Redesigning an antibody Fv against an OmdA domain protein

The target, an OmdA domain containing protein from Actinomycetes: MLSGVEVLVADRAGWRGWLAQHHATEPAAWVILTKKGGTVTALSYEDAVLEALCFGWIDGQGRGRDAETTFIRFTPRGPKSKWSMSNVRRVALLEDEGLMTDAGRAVIEAAQADGRWDAAIAAD

The starting Fv: VH: QVQLVQSGAEVKKPGSSVKVSCKASGGSFKRQPTSWVRQAPGQGLEWMGWIAPYLGITNYAQKFQGRVIITADESSNTAYMELNSLKSEDTAVYYCAKRRSDYDYYNLKSINRPLDIWGQGTMVTVSS VL: DIVLTQTPLSLPVSLGDQASISCRSSQSVLGILGINSLHWYLQKPGQSPKLLIYKASERYSGVPDRFSGSGSGTDFTLKISRVEAEDLGVYFCSQTNKGARTTFGAGTKLELK

Predicted structure:
């Protein structure tokens, strides 16, 4: 029903590699993650969210896949996408580690220009 | 206390390569990039690039793109800088440097910290 | 990359003088969090650079009060209120911005007249 290619990568580096090649052209990705205790992938939900932030993407709807795995849908951030203080802190961490890309910075700059960024900081 | 200890001085011929090591003790090696900076005799500091060993991602200054290879060995907390096709103008002291890894996820003061931990430097002399 | 221009390149002083060193950047050094990522180092002969001031105005641990930094955006200044013999050496400004990429000014040699 919702669009998006299925993505299975071995780890965080694999997911970052997919985003680097596809973030500007693909409209969505259904990322396969391992349920607690599983071994299908070493990509954690938190690491998936961190790399998505680096490229201006955001997590969305989850969906069951099988007994050991689940899907999480990732898409580019839209112009109305809200920011949270936790994501502001994640961005600060990512910049500090040198991982943020220009694609991620562009969506942050848009949120700064229209007040969504400051609203996230003020709500904290 | 974090310390960076570099390999010893090297004398090289033009056209050869040099690989300088930088071993870190204390702190988290994995999360903070290790930078390489050189200084030719009587001249200023020149940033060469860094590695984020956690993901194996590197970032090189344009001047060194294609000649420098920065790598890391997480098991030994050691970063390496290899410079190929050496010329006499590559004669310099080569430093590794890092930020302290004592940031607090909820304290934005830990952000944008400068390179505050430096190795002792490695003299590389390129002469014919 | 951001170019940092230091002036003067050589600054002769007498002990006890006030000294002032300028660093001008080709682009703003403000990051997305509104922090000036502009730093000052002192390098003495035969030594690694030592951090003095970070984020334009913050003194690093153990740095005497006679050192102060100021400025924002593109124009920055390091001041020494009373130069002591231990302050002699070369001062570099530095910035670290997008992708943790770093650049340095050419340096200012603080030396006795």
């Amino acid at each position: 029903m919702l669009s998006g290619v299925e993505v299975l990568v071995a780890d965080r580096a694999g997911w970052r590699g997919w985003l680097a090649q596809h973030h500007a052209t693909e409209p969505a990705a259904w990322v396969i993650l391992t349920k607690k205790g599983g071994t299908v992938t070493a990509l954690s939900y938190e690491d998936a969210v961190l790399e998505a932030l680096c490229f201006g993407w955001i997590d969305g709807q989850g969906r069951g896949r099988d007994a050991e795995t689940t899907f999480i849908r990732f898409t580019p951030r839209g112009p109305k996408s809200k920011w949270s203080m936790s994501n502001v802190r994640r961005v600060a961490l990512l910049e500090d580690e040198g991982l943020m890309t220009d694609a991620g910075r562009a969506v942050i700059e848009a949120a700064q220009a229209d007040g969504r960024w400051d609203a996230a900081i003020a709500a904290d | 206390q974090v310390q960076l200890v570099q390999s010893g001085a090297e004398v090289k011929k033009p056209g050869s390569s040099v690989k300088v090591s930088c071993k870190a003790s204390g702190g988290s090696f994995k999360r903070q990039p290790t930078s390489w900076v050189r200084q030719a005799p009587g001249q200023g500091l020149e940033w060469m690039g860094w590695i984020a060993p956690y993901l194996g991602i590197t970032n090189y200054a344009q001047k060194f793109q294609g000649r420098v290879i920065i790598t890391a060995d997480e098991s030994s907390n050691t970063a390496y800088m290899e410079l190929n096709s050496l010329k006499s103008e590559d004669t310099a002291v080569y430093y590794c440097a890092k930020r302290r890894s004592d940031y607090d996820y909820y304290n934005l003061k830990s952000i944008n910290r400068p390179l505050d931990i430096w190795g002792q430097g490695t003299m590389v002399t390129v002469s014919s | 990359d951001i170019v940092l221009t230091q002036t003067p390149l050589s600054l002769p002083v007498s002990l006890g003088d006030q000294a002032s060193i300028s660093c001008r950047s080709s682009q703003s050094v403000l990051g997305i969090l509104g922090i000036n990522s502009l730093h000052w180092y002192l390098q003495k002969p035969g030594q690694s650079p030592k951090l003095l001031i970070y984020k334009a105005s913050e003194r690093y641990s153990g740095v005497p009060d006679r050192f102060s930094g100021s400025g924002s955006g593109t124009d920055f200044t390091l001041k020494i209120s009373r130069v002591e013999a231990e302050d002699l050496g070369v001062y570099f400004c530095s910035q670290t911005n997008k992708g943790a990429r770093t650049t340095f000014g050419a340096g200012t040699k603080l030396e006795l007249k």

Binder residues carry HC or LC for the heavy or light chain, numbered sequentially along each; unprefixed residues belong to the target. Every structure and effect on binding here was computed, and none was measured.

The site was mostly helical. The HC CDR3 lay along R89, A92, L93 and D96, while the HC CDR1 and CDR2 covered E97, the loop residues G98 and L99, and a neighbouring helix bearing R12, A13 and R16. The light chain reached A92, E95, R105, I108 and Q112.

The first candidate combined HC R31N with LC I32N. HC R31 had only grazed E97, whereas LC I32 packed against E95 and I108 and made a backbone hydrogen bond to Q112. My read of the prediction was a large loss in affinity, and the starting design remained the current lead. No reliable pose emerged. Putting a polar amide against I108 was a plausible cause, but the replacements could not be separated.

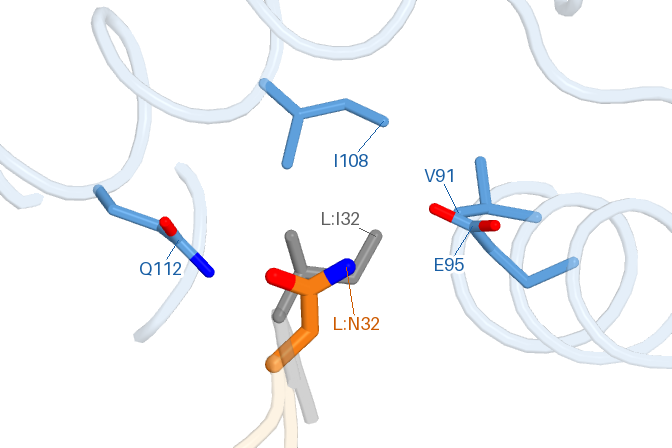
LC I32N, overlaid on the earlier pose near V91, E95, I108 and Q112, with the old side chain gray, the new one orange and target residues blue. The close-ups each come from a single predicted structure, whose polar contacts are dashed; the discussion ignores those that don't recur across predictions.

Next came HC I111L, in CDR3, where the isoleucine had rested on A92 and D96. According to the prediction, it made the binder better at holding the target, and it became the current lead. Leucine kept only the A92 contact. Elsewhere, LC I32 gained packing on V91 and A92 and HC Y105 bonded to the S86 backbone, although HC R99 lost its salt bridge to D96. Moving the side chain's branch point outward may have let both chains settle better against the helix.

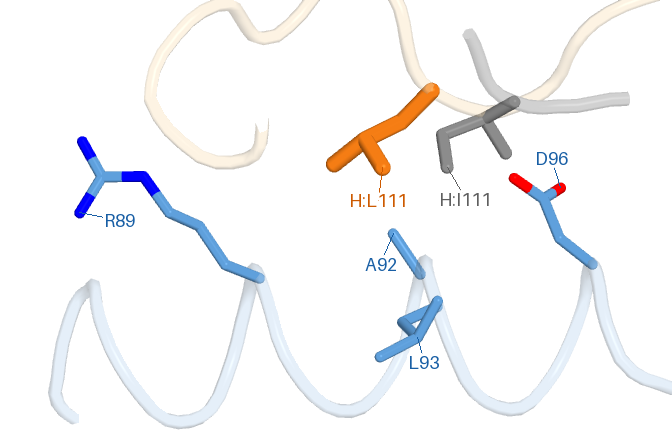
HC I111L beside R89, A92, L93 and D96.

HC Y54R replaced a CDR2 tyrosine that packed on R12. Grafting it onto the current lead left the modelled grip about the same, and it was not kept. The arginine formed a salt bridge with E97 but also sat close to the positive R12, so attraction and repulsion may have cancelled.

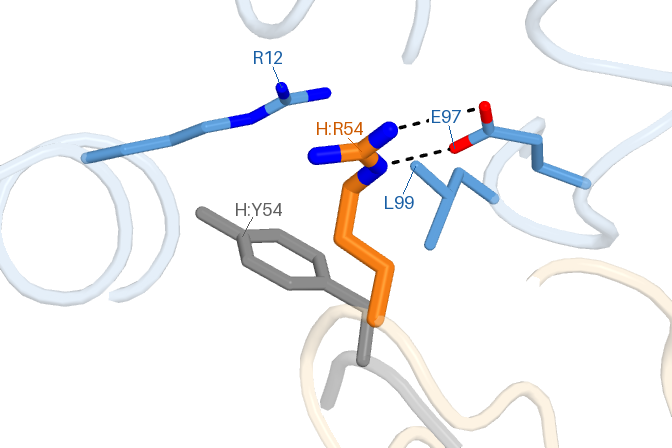
HC Y54R with R12, E97 and L99.

HC Q32H altered a CDR1 glutamine that brushed D96 and E97. Afterwards, the binder showed rough parity in predicted affinity with the current lead, which stayed. Histidine barely reached D96, and HC R99 traded its hydrogen bond to the D96 backbone for a salt bridge with that residue. Neither side chain at HC position 32 seemed to contribute much.

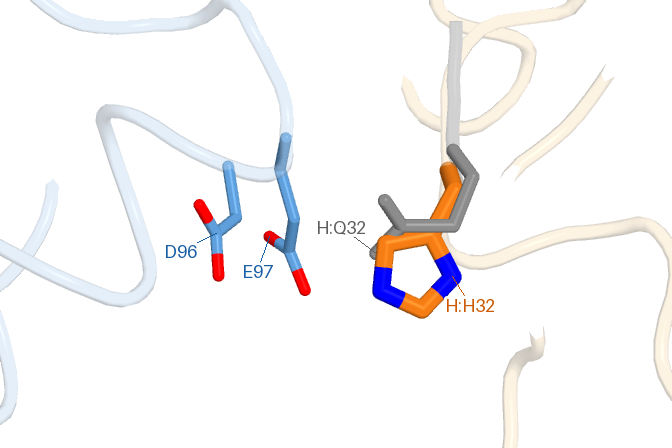
HC Q32H next to D96 and E97.

HC R31Y removed an arginine that now packed on E97 while lying near R12. Relative to the current lead, computed binding deteriorated, and the arginine was retained. Tyrosine made only glancing contact with E97. A long, positive side chain near that carboxylate was apparently worth the proximity of R12.

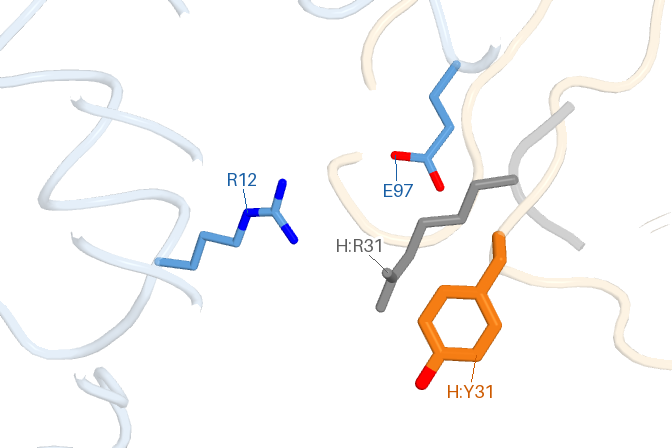
HC R31Y with R12 and E97.

The next candidate paired HC Y106L with LC I32E. HC Y106 had skimmed R89, while LC I32, in CDR1, packed on V91, A92 and W117 and bonded to W117 through the backbone. I read the prediction as a large drop in affinity, and the pair was discarded. The complex had no dependable pose. A carboxylate would suit that hydrophobic patch poorly, which fitted the earlier asparagine result, though neither LC replacement was tested alone.

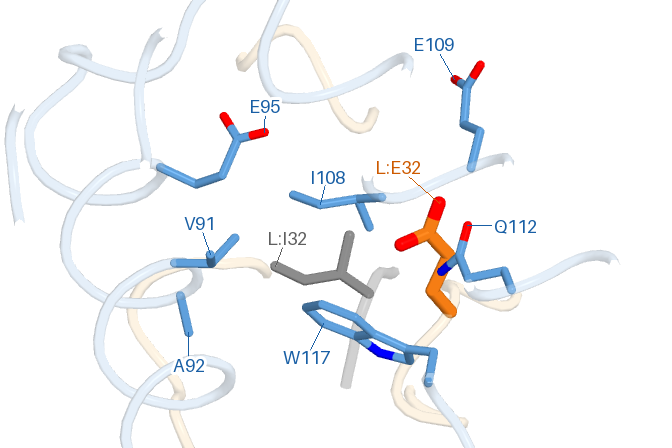
LC I32E, overlaid on the earlier pose among V91, A92, E95, I108 and W117.

HC Y103N shortened a CDR3 residue that lay on L93. The prediction made this binder about as good at holding the target, so the current lead stood. Asparagine found no lasting contact, but HC Y105 took up packing on L93 and swapped its hydrogen bond from S86 to E46. That neighbour probably compensated for the missing ring.

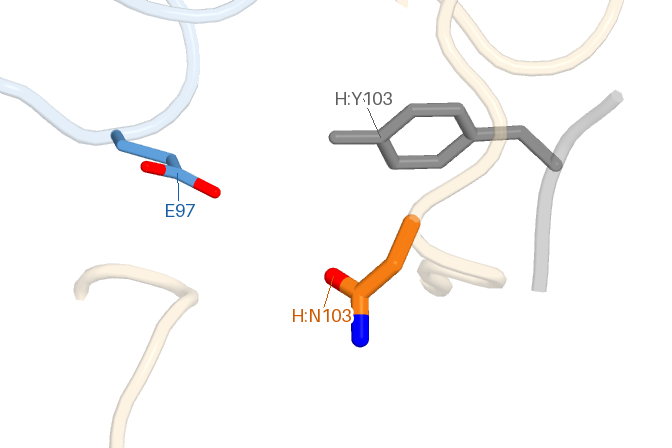
HC Y103N near E97, with the earlier binder overlaid on the new pose.

HC R99L replaced the CDR3 arginine that hydrogen bonded to the D96 backbone. Introducing it greatly loosened the modelled grip, and it was dropped. Leucine hardly touched D96, and across the interface LC K98 lost its packing on R105 and its salt bridge to E109. With no side-chain donor or charge to offer this acidic stretch, leucine seemed to have removed an anchor that also positioned the light chain.

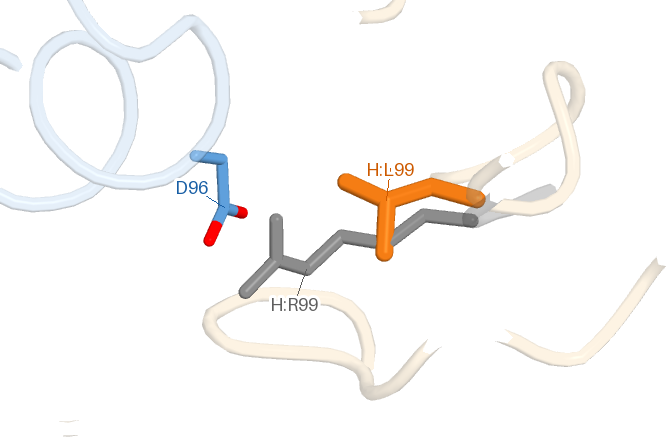
HC R99L facing D96.

LC G99M added a side chain in CDR3, where glycine had lightly touched E95 and R105. The binder then showed a predicted loss in affinity against the current lead, so glycine stayed. Methionine only grazed D102, while LC K98 lost its contacts with R105 and E109, and HC Y105 its bond to S86. Added bulk or reduced backbone freedom may have displaced the loop.

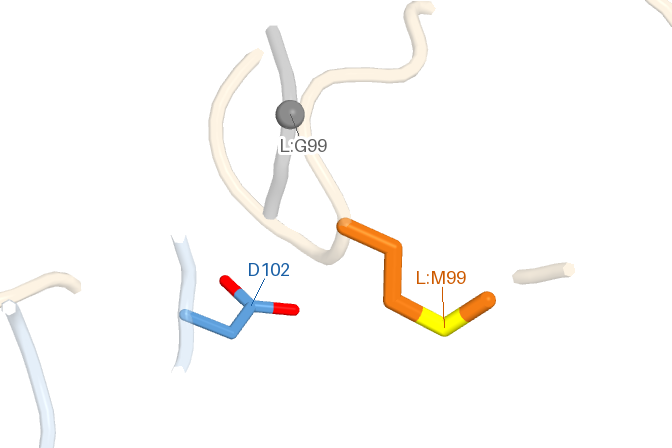
LC G99M near D102, with the earlier binder overlaid on the new pose.

HC P33I and HC Y105I came together. The CDR1 proline had packed on E97, and the CDR3 tyrosine had packed on R89 and bonded to the S86 backbone. Computed binding improved, and this candidate became the current lead. HC I33 kept its packing and added a backbone hydrogen bond to E97, plausibly because isoleucine has the amide hydrogen that proline lacks. HC I105 lay against R89 and R90, whose long stems can support an aliphatic group. HC R31 also left E97 for a salt bridge with D47. The credit belonged to the pair.

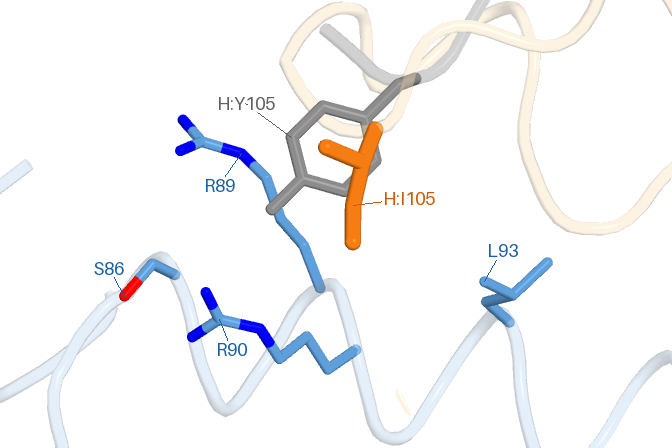
HC Y105I alongside S86, R89, R90 and L93.

HC Q32E was then combined with LC L33F; the glutamine had by now settled on E97, and the leucine touched A92. My reading was a probable loss in predicted affinity, and neither was kept. Phenylalanine spread across M85, R89 and A92, while glutamate held no stable contact. Repulsion from D96 and E97 may have outweighed the extra packing, although the ring itself could have fitted badly.

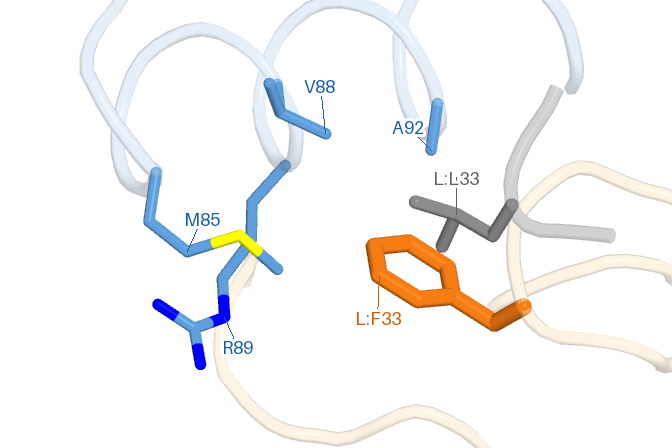
LC L33F against M85, V88, R89 and A92.

Another candidate carried HC Y54V and HC R99G. The tyrosine had packed on L99, and the arginine lay against D96, bonded to its backbone. According to the prediction, the binder became much worse at holding the target, and the current lead was unchanged. No convincing pose was found. Given HC R99L, losing the arginine was a likely explanation, leaving the valine's effect unknown.

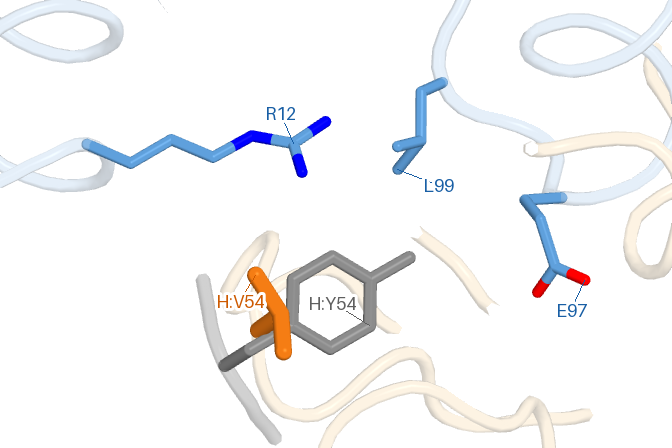
HC Y54V, overlaid on the earlier pose near R12, E97 and L99.

HC I105F and HC L111A changed CDR3 residues that both packed on R89, with HC I105 also reaching R90. Adding them to the current lead sharply weakened its modelled grip, so both were set aside. The binder had no well-defined placement. Since an aromatic ring had been accommodated at HC position 105 earlier, I suspected the packing lost with alanine, but could not isolate it.

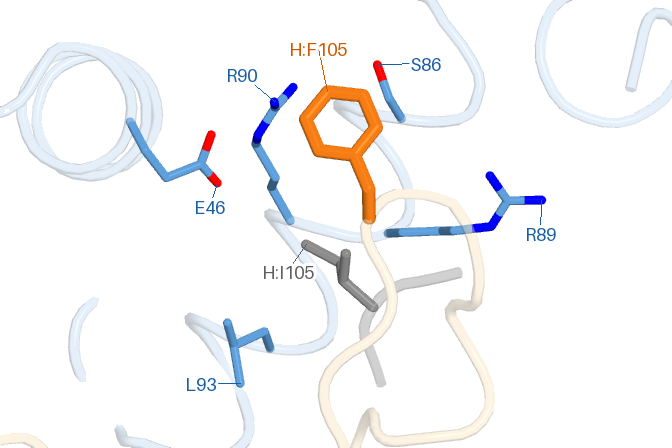
HC I105F, overlaid on the earlier pose near E46, S86, R89, R90 and L93.

HC R99I with HC Y103S replaced the arginine bonded to D96 and the tyrosine resting on L93. The result was a large predicted loss in affinity, and the current lead stayed. The pose was again uncertain. HC position 103 had already tolerated a small polar residue, so the missing arginine was the likelier cause.

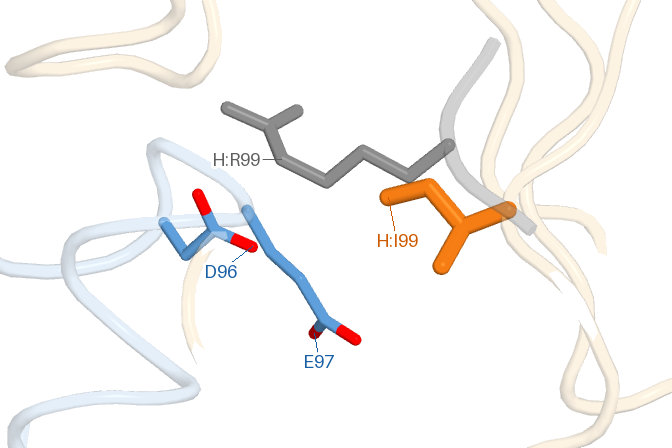
HC R99I by D96 and E97.

HC A52Y was paired with LC K98R. The CDR2 alanine had no persistent target contact, and the CDR3 lysine packed on R105. Relative to the current lead, predicted binding improved greatly, and both were carried forward. HC Y52 packed on E97 and L99 and hydrogen bonded to R12, apparently filling space that alanine had left empty. LC R98 kept the R105 packing, despite their like charges, and formed a salt bridge with E109. Either or both could have supplied the gain.

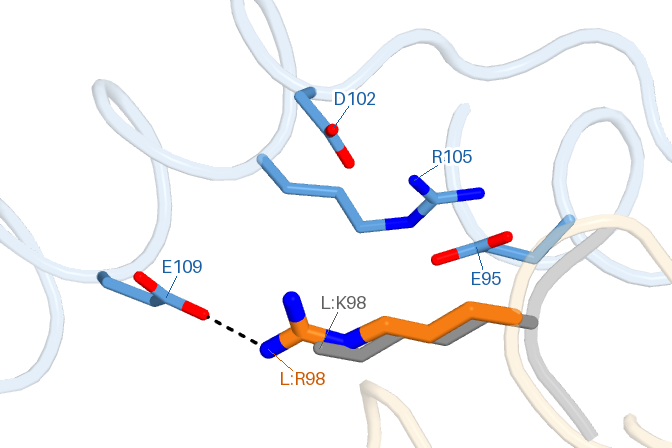
LC K98R among E95, D102, R105 and E109.

That candidate was the best overall, carrying HC P33I, HC A52Y, HC Y105I, HC I111L and LC K98R. Its modelled interface was confident, and its predicted binding far exceeded that of the start.

The final sequence: VH: QVQLVQSGAEVKKPGSSVKVSCKASGGSFKRQITSWVRQAPGQGLEWMGWIYPYLGITNYAQKFQGRVIITADESSNTAYMELNSLKSEDTAVYYCAKRRSDYDIYNLKSLNRPLDIWGQGTMVTVSS VL: DIVLTQTPLSLPVSLGDQASISCRSSQSVLGILGINSLHWYLQKPGQSPKLLIYKASERYSGVPDRFSGSGSGTDFTLKISRVEAEDLGVYFCSQTNRGARTTFGAGTKLELK

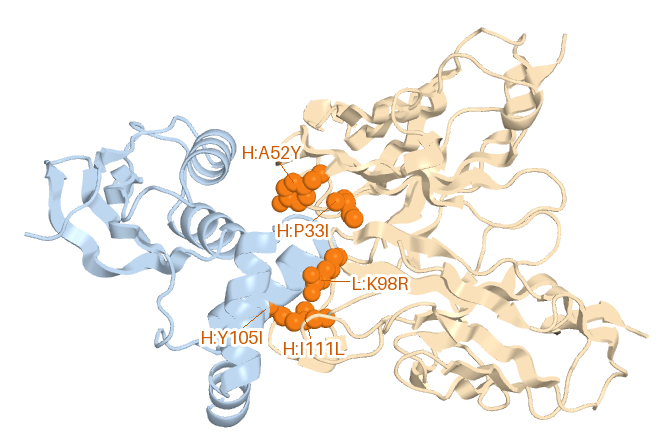
The final complex, with the target pale blue, the binder pale orange and side chains differing from the start as orange spheres.

The predictions favored a binder built around D96 and E97, with arginine at HC position 99 and backbone hydrogen bonds from HC I33, HC N112 and HC R113. Along R89, A92 and L93 they favored aliphatic packing from HC L111 and, as part of a pair, HC I105. The patch formed by V91, I108 and W117 appeared to want a hydrophobic residue such as LC I32. At the edges, the preferred design placed HC Y52 between R12, E97 and L99, and positive side chains at HC position 31 and LC position 98 towards D47 and E109. HC positions 32, 54 and 103 each tolerated a replacement without benefit. The predictions argued against removing HC R99 or HC R31 and against replacing LC G99 with a bulky residue. Less certainly, since these came in pairs, they disfavored polar residues at LC position 32, an acid at HC position 32 and truncation of HC L111.